The target is a PRD domain-containing protein from Enterococcus, possibly a single domain of it: MFLDKLGERLGKYEIGTGVMVTGFYYCLYITMIRNKNGHIISLPRRIKEIDFSNETDFLLMSELIPLIKKEYGISIHQDEIIWLFLIIISKRTIDHIEQETVFLEKYNQWPEIDPVIESYFQLFNIDRKTNPILSTFLSAFFLGRKINNEMAPILNKLLNEEIIIIKGLYGLAYEKNRQFIQKNQPLLSFSEKYLEDIIASLTMYTEILFSYYSPKKTVLFLLEGNHLLVQLIKVQANQLLSKQYHVLFVPLHELTEERLNVEHVDLIVTNYRPYLLDYQLNKDYLLINRVPNRNDWVNIFTQLNPLLNSML

The starting design is a 69-residue minibinder: MSELVKFLKEEAKGNPKAEKYAEEFEKNEEKIFELTEQAPPEDYDEAFEAATEIDLYYEATMSEVRASQ

Modelled complex:
Amino acid sequence: MFLDKLGERLGKYEIGTGVMVTGFYYCLYITMIRNKNGHIISLPRRIKEIDFSNETDFLLMSELIPLIKKEYGISIHQDEIIWLFLIIISKRTIDHIEQETVFLEKYNQWPEIDPVIESYFQLFNIDRKTNPILSTFLSAFFLGRKINNEMAPILNKLLNEEIIIIKGLYGLAYEKNRQFIQKNQPLLSFSEKYLEDIIASLTMYTEILFSYYSPKKTVLFLLEGNHLLVQLIKVQANQLLSKQYHVLFVPLHELTEERLNVEHVDLIVTNYRPYLLDYQLNKDYLLINRVPNRNDWVNIFTQLNPLLNSML
Amino acid sequence: MSELVKFLKEEAKGNPKAEKYAEEFEKNEEKIFELTEQAPPEDYDEAFEAATEIDLYYEATMSEVRASQ
């Protein structure tokens, strides 16, 4: 069999993440037949602009050109190697932060993805700047889905059983992601044929990410009292909260309605009721005693952690 | 039957779910060869889709086999 012979010749290559995908041999076979018959891949312009010259695995795959010419007399166009390489990359695992950082630096030819990622963080009320690992993984996820869509939308396909399972287990998260993707389609331009596959992949990936890299919630303290009392409350807040939460304190002279409403704040805590009356707050808030007691701190923890509240 | 199909069917033996995935792999392999032998340009896109399905069913087969051990 032609594919069996080809497999023996190529089975000694190490490619990319060290795993040769089974479909690569069939894609290479199809490429060889296409090029033999004079049909050459037409790559999107933004794909052609990517610099592959420093990719060790790409350079290794480029050695297929003289090998196939020698063995089969078939001339393979260089753009076909770019296609095959990106198909291999589409199969990589997305679980190594260093690899995904490099992926973003080298492959992102779609600046329109960045506003979509910013909107995704806003959807979950997560501060992107204080969650760089989540930012990197989510950005790389969307870039990978975009590259797949530009190369061949079927590269985003899942097994139908997986989509059904995700819709059943994470139906609310799936629907939230579906609406997000549909709203952002003017920027994303994903093929409608595999849109549900992308939504299911996003849903699975965010469930995984949030289980490993829980986003730090931000609590903003608005404190009134003499300066020693305020300092004591700041110390207590940092001791109790700063390991799990991003804790902010805003001095009165820096307080603006814009700052309260624009910053990524999950909970506003104040010991001074007029702050609540003087500002139109569109954030969750908690009024505590002028000198916080144990119940005040318990209420803060409960408000920040809905799982703990449901356990109580 | 190719050596790869033989391997997958042997690995899947005794596991009905894995056997079904290996059968789908075989169907897609046959589709690739049929389409490329006919050689109109539009058939290459369909053959490429079958090659993507092959990757899904290979991984599905081996995942079921590993889970059953």
């Amino acid at each position: 069999m032609f594919l069996d012979k080809l497999g023996e010749r190529l089975g000694k290559y190490e490619i990319g993440t060290g795993v040769m995908v089974t479909g690569f041999y069939y894609c290479l076979y199809i490429t060889m037949i296409r090029n033999k018959n004079g049909h050459i891949i037409s790559l999107p312009r933004r794909i052609k602009e990517i610099d592959f010259s420093n990719e060790t695995d790409f350079l290794l795959m480029s050695e297929l050109i003289p090998l196939i010419k020698k063995e089969y007399g078939i001339s393979i166009h260089q753009d076909e190697i770019i296609w095959l390489f990106l198909i291999i990359i589409s199969k990589r695992t997305i679980d190594h932060i260093e690899q995904e950082t490099v992926f973003l630096e080298k492959y992102n030819q779609w600046p329109e993805i960045d506003p979509v990622i910013e909107s995704y963080f806003q959807l979950f009320n997560i501060d992107r700047k204080t969650n760089p690992i989540l930012s990197t993984f989510l950005s790389a996820f969307f870039l990978g889905r975009k590259i797949n869509n530009e190369m061949a939308p079927i590269l985003n396909k899942l097994l139908n059983e997986e989509i059904i399972i995700i819709k059943g287990l994470y139906g609310l998260a799936y629907e939230k992601n579906r609406q997000f993707i549909q709203k952002n389609q003017p920027l994303l331009s994903f093929s409608e044929k595999y849109l549900e596959d992308i939504i299911a992949s996003l849903t699975m990936y965010t469930e995984i990410l949030f289980s490993y890299y829980s986003p730090k919630k931000t609590v903003l303290f608005l404190l009134e009292g003499n300066h020693l009392l305020v300092q004591l409350i700041k110390v207590q807040a940092n001791q109790l909260l700063s390991k799990q939460y991003h804790v902010l304190f805003v001095p009165l002279h820096e307080l603006t309605e814009e700052r309260l409403n624009v910053e990524h704040v999950d909970l506003i805590v104040t010991n001074y009721r007029p702050y609540l009356l003087d500002y139109q707050l569109n954030k969750d808030y908690l009024l505590i005693n002028r000198v916080p007691n144990r119940n005040d701190w318990v209420n803060i923890f409960t408000q920040l952690n809905p799982l703990l509240n449901s356990m109580l | 039957m190719s050596e790869l199909v033989k391997f997958l069917k042997e690995e899947a033996k005794g596991n009905p779910k894995a056997e079904k995935y290996a059968e789908e792999f075989e169907k897609n392999e046959e589709k690739i060869f049929e389409l490329t032998e006919q050689a109109p340009p539009e058939d290459y896109d369909e053959a490429f889709e079958a090659a993507t399905e092959i990757d899904l069913y290979y991984e599905a087969t081996m995942s079921e086999v590993r889970a059953s051990q």

The site centers on a target helix bearing Thr22, Tyr26, Cys27, Tyr29, Ile30, Ile33 and Arg34, followed by His39 in a loop. Alongside lie Trp83, Ile87 and Lys91, and a stretch from Ala152 to Glu161. The binder meets this surface mainly with its second and third helices. Every structure and outcome described here is computed, and none has been measured. Each variant is compared with the baseline, the best design up to that point.

## Variant 1: positions 17 and 51

The binder's Lys17, which forms a salt bridge with target Glu161, changes to Phe. Ala51, which only grazes target Gly23, Tyr26, Cys27 and Ile30, changes to Leu.

The variant ranks far worse, and the prediction cannot place it reliably on the target. Phenylalanine cannot keep the salt bridge, and leucine may be too large for a position so close to the target helix. Either mutation could be responsible.

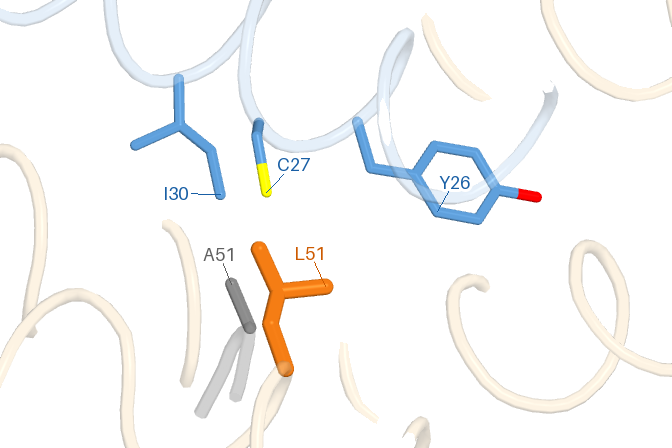
Ala51 to Leu beside target Tyr26, Cys27 and Ile30, with the old side chain in gray, the new one in orange and target residues in blue. The close-ups each come from a single predicted structure, whose polar contacts are dashed; a bond that most other predictions lack is treated as absent in the text.

## Variant 2: position 47

Ala47, in the binder's third helix, rests against target Ile30. The mutation is Ala47 to Glu.

This is expected to hurt binding, although the glutamate still touches Ile30 and adds a salt bridge to target Arg34, while binder Tyr44 gains contact with target Ile41. The cost of stripping water from a carboxylate beside a hydrophobic residue may outweigh the new ion pair.

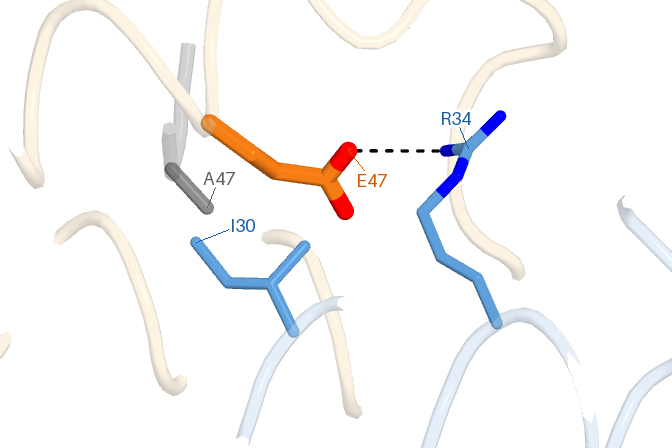
Ala47 to Glu, with target Ile30 and Arg34.

## Variant 3: positions 21 and 33

Two mutations fall in the binder's second helix: Tyr21 to Arg and Phe33 to Ile. Tyr21 hydrogen-bonds to target Glu161, and Phe33 lies against target Tyr29.

The pair ranks far below the baseline, with no dependable binding arrangement. Arginine could in principle pair with Glu161, but charge alone does not ensure suitable geometry, and branched isoleucine lacks a flat face to offer Tyr29. Their effects cannot be separated.

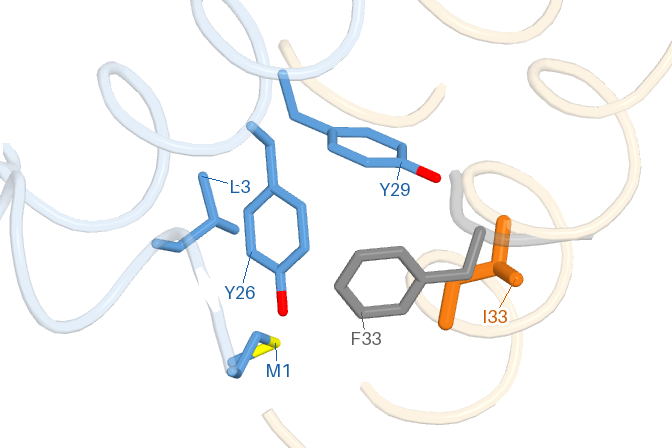
Phe33 to Ile, with target residues including Tyr26 and Tyr29.

## Variant 4: positions 41 and 58

This variant makes Pro41 to Asn and Tyr58 to Ser, at opposite ends of the binder's third helix. Pro41 sits against target His39, and Tyr58 covers target Thr22.

It ranks worse. Asn41 makes a hydrogen bond to His39 involving the backbone, and binder Phe48 gains contact with target Arg34, but Ser58 scarcely reaches Thr22. Lost packing may be the cause, as may the loss of proline's rigidity at the start of the helix.

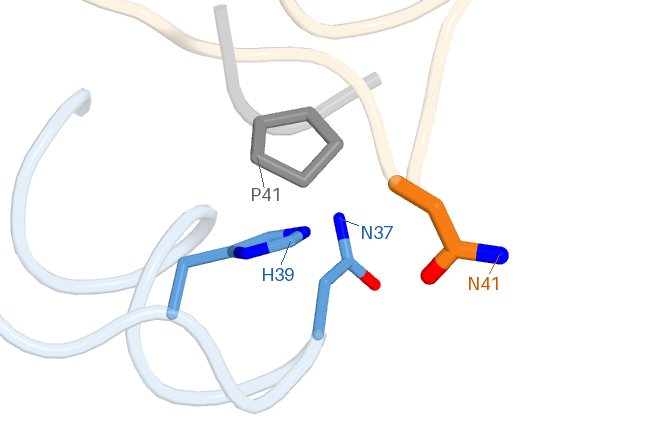
Pro41 to Asn near target Asn37 and His39, with the old binder laid onto the new pose.

## Variant 5: position 3

Glu3, in the binder's first helix, has no persistent contact with the target. It is shortened to Asp.

The ranking is essentially unchanged. Asp3 lies near the like charge of target Asp4, but any repulsion seems unimportant, probably because water screens charges at the edge of the interface.

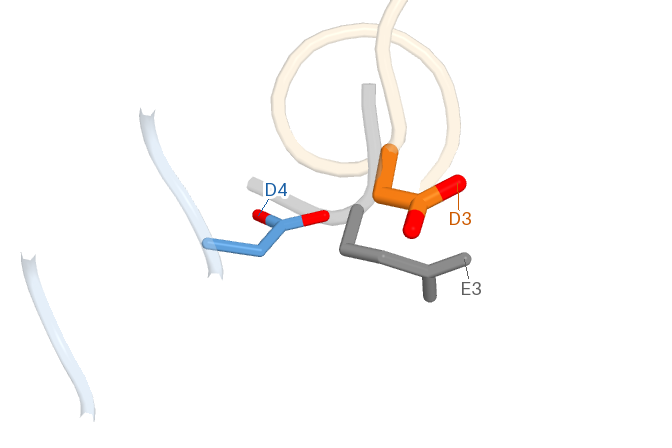
Glu3 to Asp, with target Asp4.

## Variant 6: position 3

Glu3 to Arg reverses the charge of the same peripheral binder residue.

This variant ranks about level with the baseline. The arginine touches target Asp4 and forms a salt bridge with target Glu8. Exposed ion pairs compete with water and restrain flexible side chains, which may explain why neither charge has an advantage here.

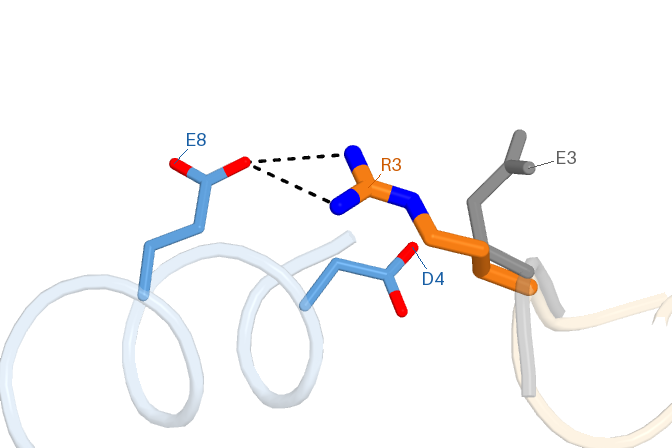
Glu3 to Arg, with target Asp4 and Glu8.

## Variant 7: positions 3 and 29

Glu3 to Gln is combined with Glu29 to Met. Unlike Glu3, the binder's Glu29 is part of the interface, lying against target Tyr26 and hydrogen-bonding to it.

The combination is expected to hurt considerably. Gln3 finds no lasting partner, and Met29 keeps the packing on Tyr26 without the hydrogen bond. Binder Thr36 also loses its hydrogen bond to target Tyr29, while binder Tyr21 gains contact with target Leu159. Since position 3 tolerates both Asp and Arg, Met29 is the likelier cause, though it is not tested alone.

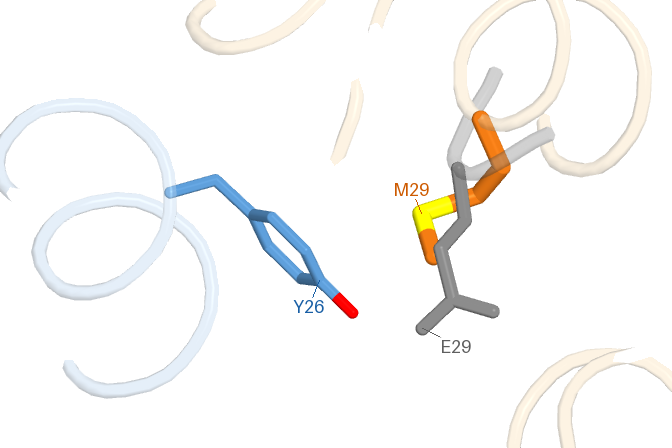
Glu29 to Met, with target Tyr26.

## Variant 8: position 44

The binder's Tyr44 lies against target Ile33, Arg34 and His39 and hydrogen-bonds to target Asn37. The mutation is Tyr44 to Thr.

The variant ranks worse, and of those partners only Arg34 remains. Threonine has a hydroxyl too, but apparently lacks the reach to deliver it to Asn37 and the breadth to cover the surrounding surface.

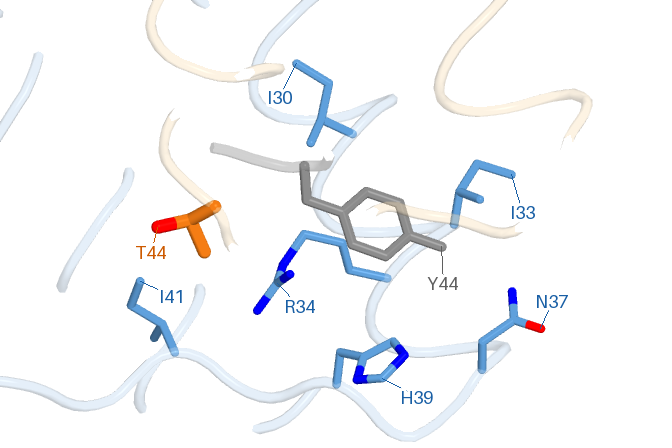
Tyr44 to Thr, with target residues including Ile33, Arg34, Asn37 and His39.

## Variant 9: position 57

Tyr57 to Phe removes the hydroxyl from a binder ring that rests on target Leu159.

The ranking hardly moves, and phenylalanine keeps the same contact. The ring seems to supply what this hydrophobic spot needs. The starting design remains the baseline.

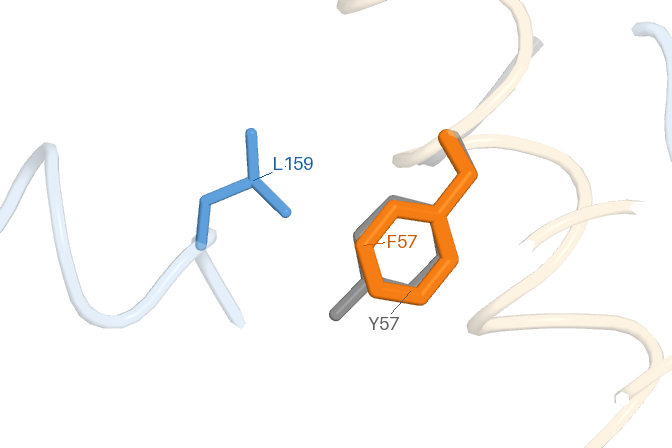
Tyr57 to Phe, with target Leu159.

## Variant 10: position 39

Ala39 lies in the loop between the binder's second and third helices and has no consistent target contact. It changes to Gly.

The variant ranks better and becomes the baseline, so Gly39 is carried forward. The glycine only brushes target His39, which does not explain the gain. Glycine allows backbone angles that alanine disfavors, so it may let the loop turn with less strain.

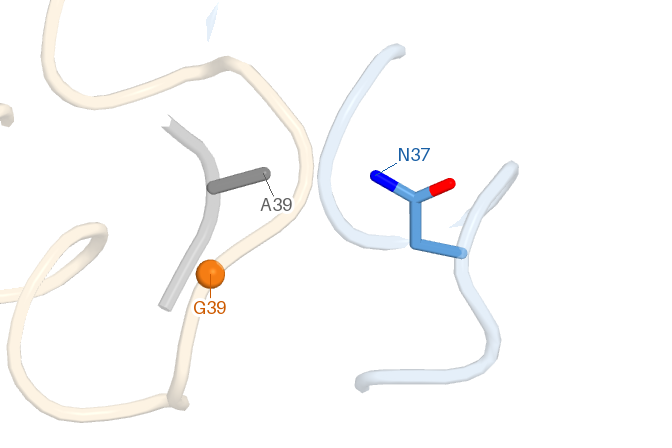
Ala39 to Gly, with target Asn37.

## Variant 11: position 48

In the new baseline, binder Phe48 nestles against target Cys27 and Trp83. The mutation is Phe48 to Met.

A large loss of binding is predicted. Methionine keeps Cys27 and touches target Ile30, but no longer meets Trp83. Both side chains are hydrophobic, so shape is the probable difference: a thin, flexible chain fills this space less well than a broad, rigid ring.

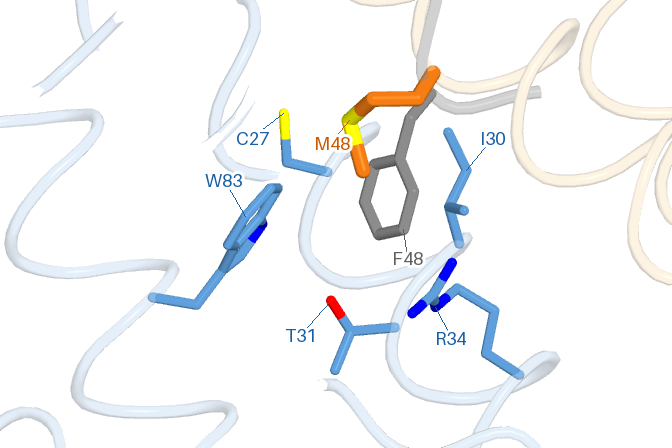
Phe48 to Met, with target residues including Cys27, Ile30 and Trp83.

## Variant 12: position 59

Glu59 to Arg alters a residue late in the binder's third helix that touches target Val19.

It ranks below the baseline. The arginine contacts target Met20 instead, a shift that does not by itself account for the result. Target Lys91 is nearby, so a positive charge may be less welcome than a negative one.

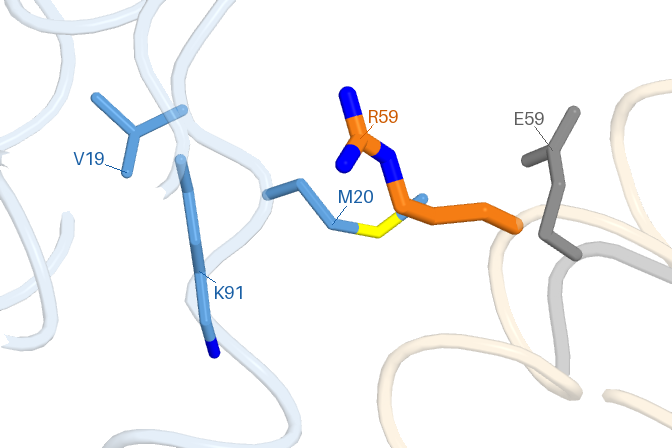
Glu59 to Arg, with target Val19, Met20 and Lys91.

## Variant 13: positions 33 and 44

The mutations are Phe33 to Ala and Tyr44 to His. Binder Phe33 leans on target Tyr29, while Tyr44 spans target Ile33, Arg34, Asn37 and His39.

The result ranks far worse, and its position on the target is uncertain. Alanine removes one ring, and histidine makes the other smaller and more polar. Lost aromatic surface would fit variants 3 and 8 as well, but the share of each mutation is unknown.

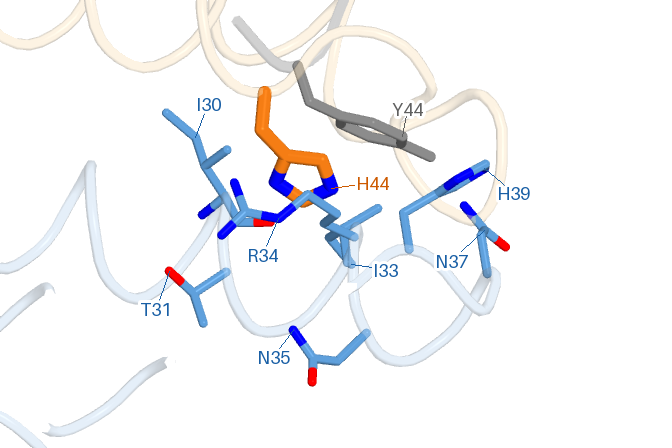
Tyr44 to His near target Ile33, Arg34, Asn37 and His39, with the variant laid onto the earlier design's pose.

## Variant 14: positions 32 and 56

Ile32 to Val shortens a binder side chain that meets target Tyr26, Tyr29 and Ile30. Leu56 to Trp enlarges one that meets target Lys157 and Leu159.

Together they are expected to hurt badly. Val32 retains only Ile30, and Trp56 only Leu159. Binder Glu53 also stops packing against Lys157, and a new hydrogen bond from binder Glu37 to target Tyr29 does not compensate. Valine may leave a gap, tryptophan may crowd its neighbors, or both.

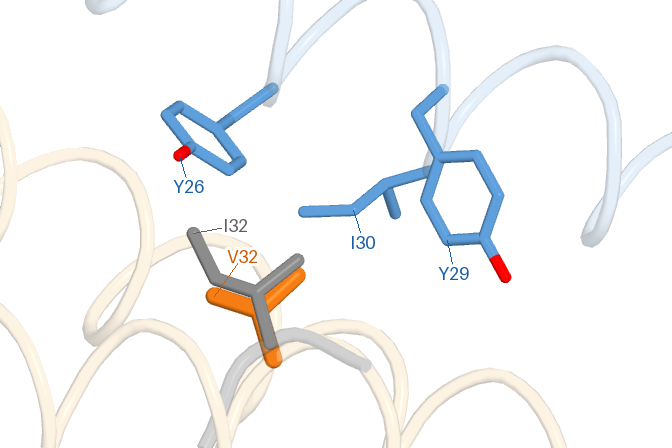
Ile32 to Val, with target Tyr26, Tyr29 and Ile30.

## Variant 15: positions 25 and 47

Binder Phe25, which lies over target Thr22 and Tyr26, changes to Lys. Ala47, against target Ile30, changes to Met.

This variant ranks far worse and yields no trustworthy complex. Lysine puts a charge where a ring had been. Methionine, like glutamate in variant 2, may be too long for position 47, although either mutation could explain the decline.

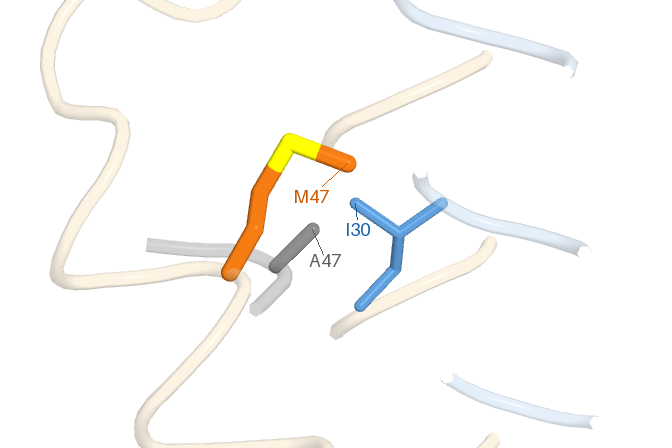
Ala47 to Met, with target Ile30.

## Variant 16: positions 43 and 52

Asp43 to Ser and Thr52 to Tyr both fall in the binder's third helix. Asp43 has no regular target partner, and Thr52 touches target Ile154 and Leu155.

The variant ranks better, and both mutations are kept. Ser43 stays clear of the target. Tyr52 retains the threonine's contacts, extends to target Cys27, Ile87 and Ala152, and hydrogen-bonds to target Trp83. Binder Phe33 gains target Tyr26, while binder Ile32 loses target Tyr29 and Phe48 loses Trp83. Tyrosine appears to fill a hydrophobic pocket that threonine only borders. This is the likelier source of the gain, but no variant separates it from Ser43.

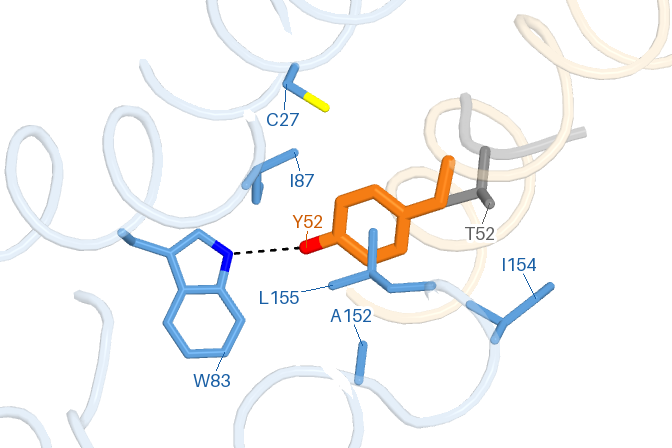
Thr52 to Tyr, with target Cys27, Trp83, Ile87, Ala152, Ile154 and Leu155.

## The resulting design

The best design overall carries Ala39 to Gly, Asp43 to Ser and Thr52 to Tyr: MSELVKFLKEEAKGNPKAEKYAEEFEKNEEKIFELTEQGPPESYDEAFEAAYEIDLYYEATMSEVRASQ

It ranks far better than the starting design, and its interface is predicted with confidence.

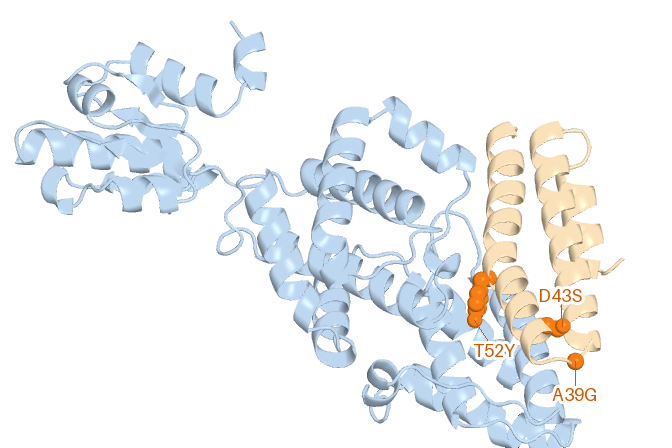
The whole final complex, with the target in pale blue, the binder in pale orange and side chains that differ from the start as orange spheres.

## What this target wants

The predictions favor large aromatic side chains along the binder's third helix: Tyr44 reaching target Arg34, Asn37 and His39, Phe48 against target Cys27 and Ile30, and probably Tyr52 in the pocket by target Trp83 and Ile87. Binder position 57 accepts either Tyr or Phe. Between the rings, alanine suits position 47 and perhaps 51, and glycine is favored in the loop at 39.

On the binder's second helix, the predictions support keeping Phe25, Ile32 and Phe33 around target Tyr26, Tyr29 and Ile30, with Glu29 hydrogen-bonding to Tyr26 and Lys17 and Tyr21 engaging target Glu161. The same goes for Leu56 and Tyr58 on the third helix. This evidence is less direct, since these residues change only in paired mutations.

The changes to avoid are shrinking the ring at binder position 44, replacing the one at 48 with a flexible chain, and placing Glu at 47 or Arg at 59. Added salt bridges bring no predicted benefit at positions 3 and 47; the predictions instead favor side chains that fit the shape of the hydrophobic surface and hydrogen-bond to its polar groups.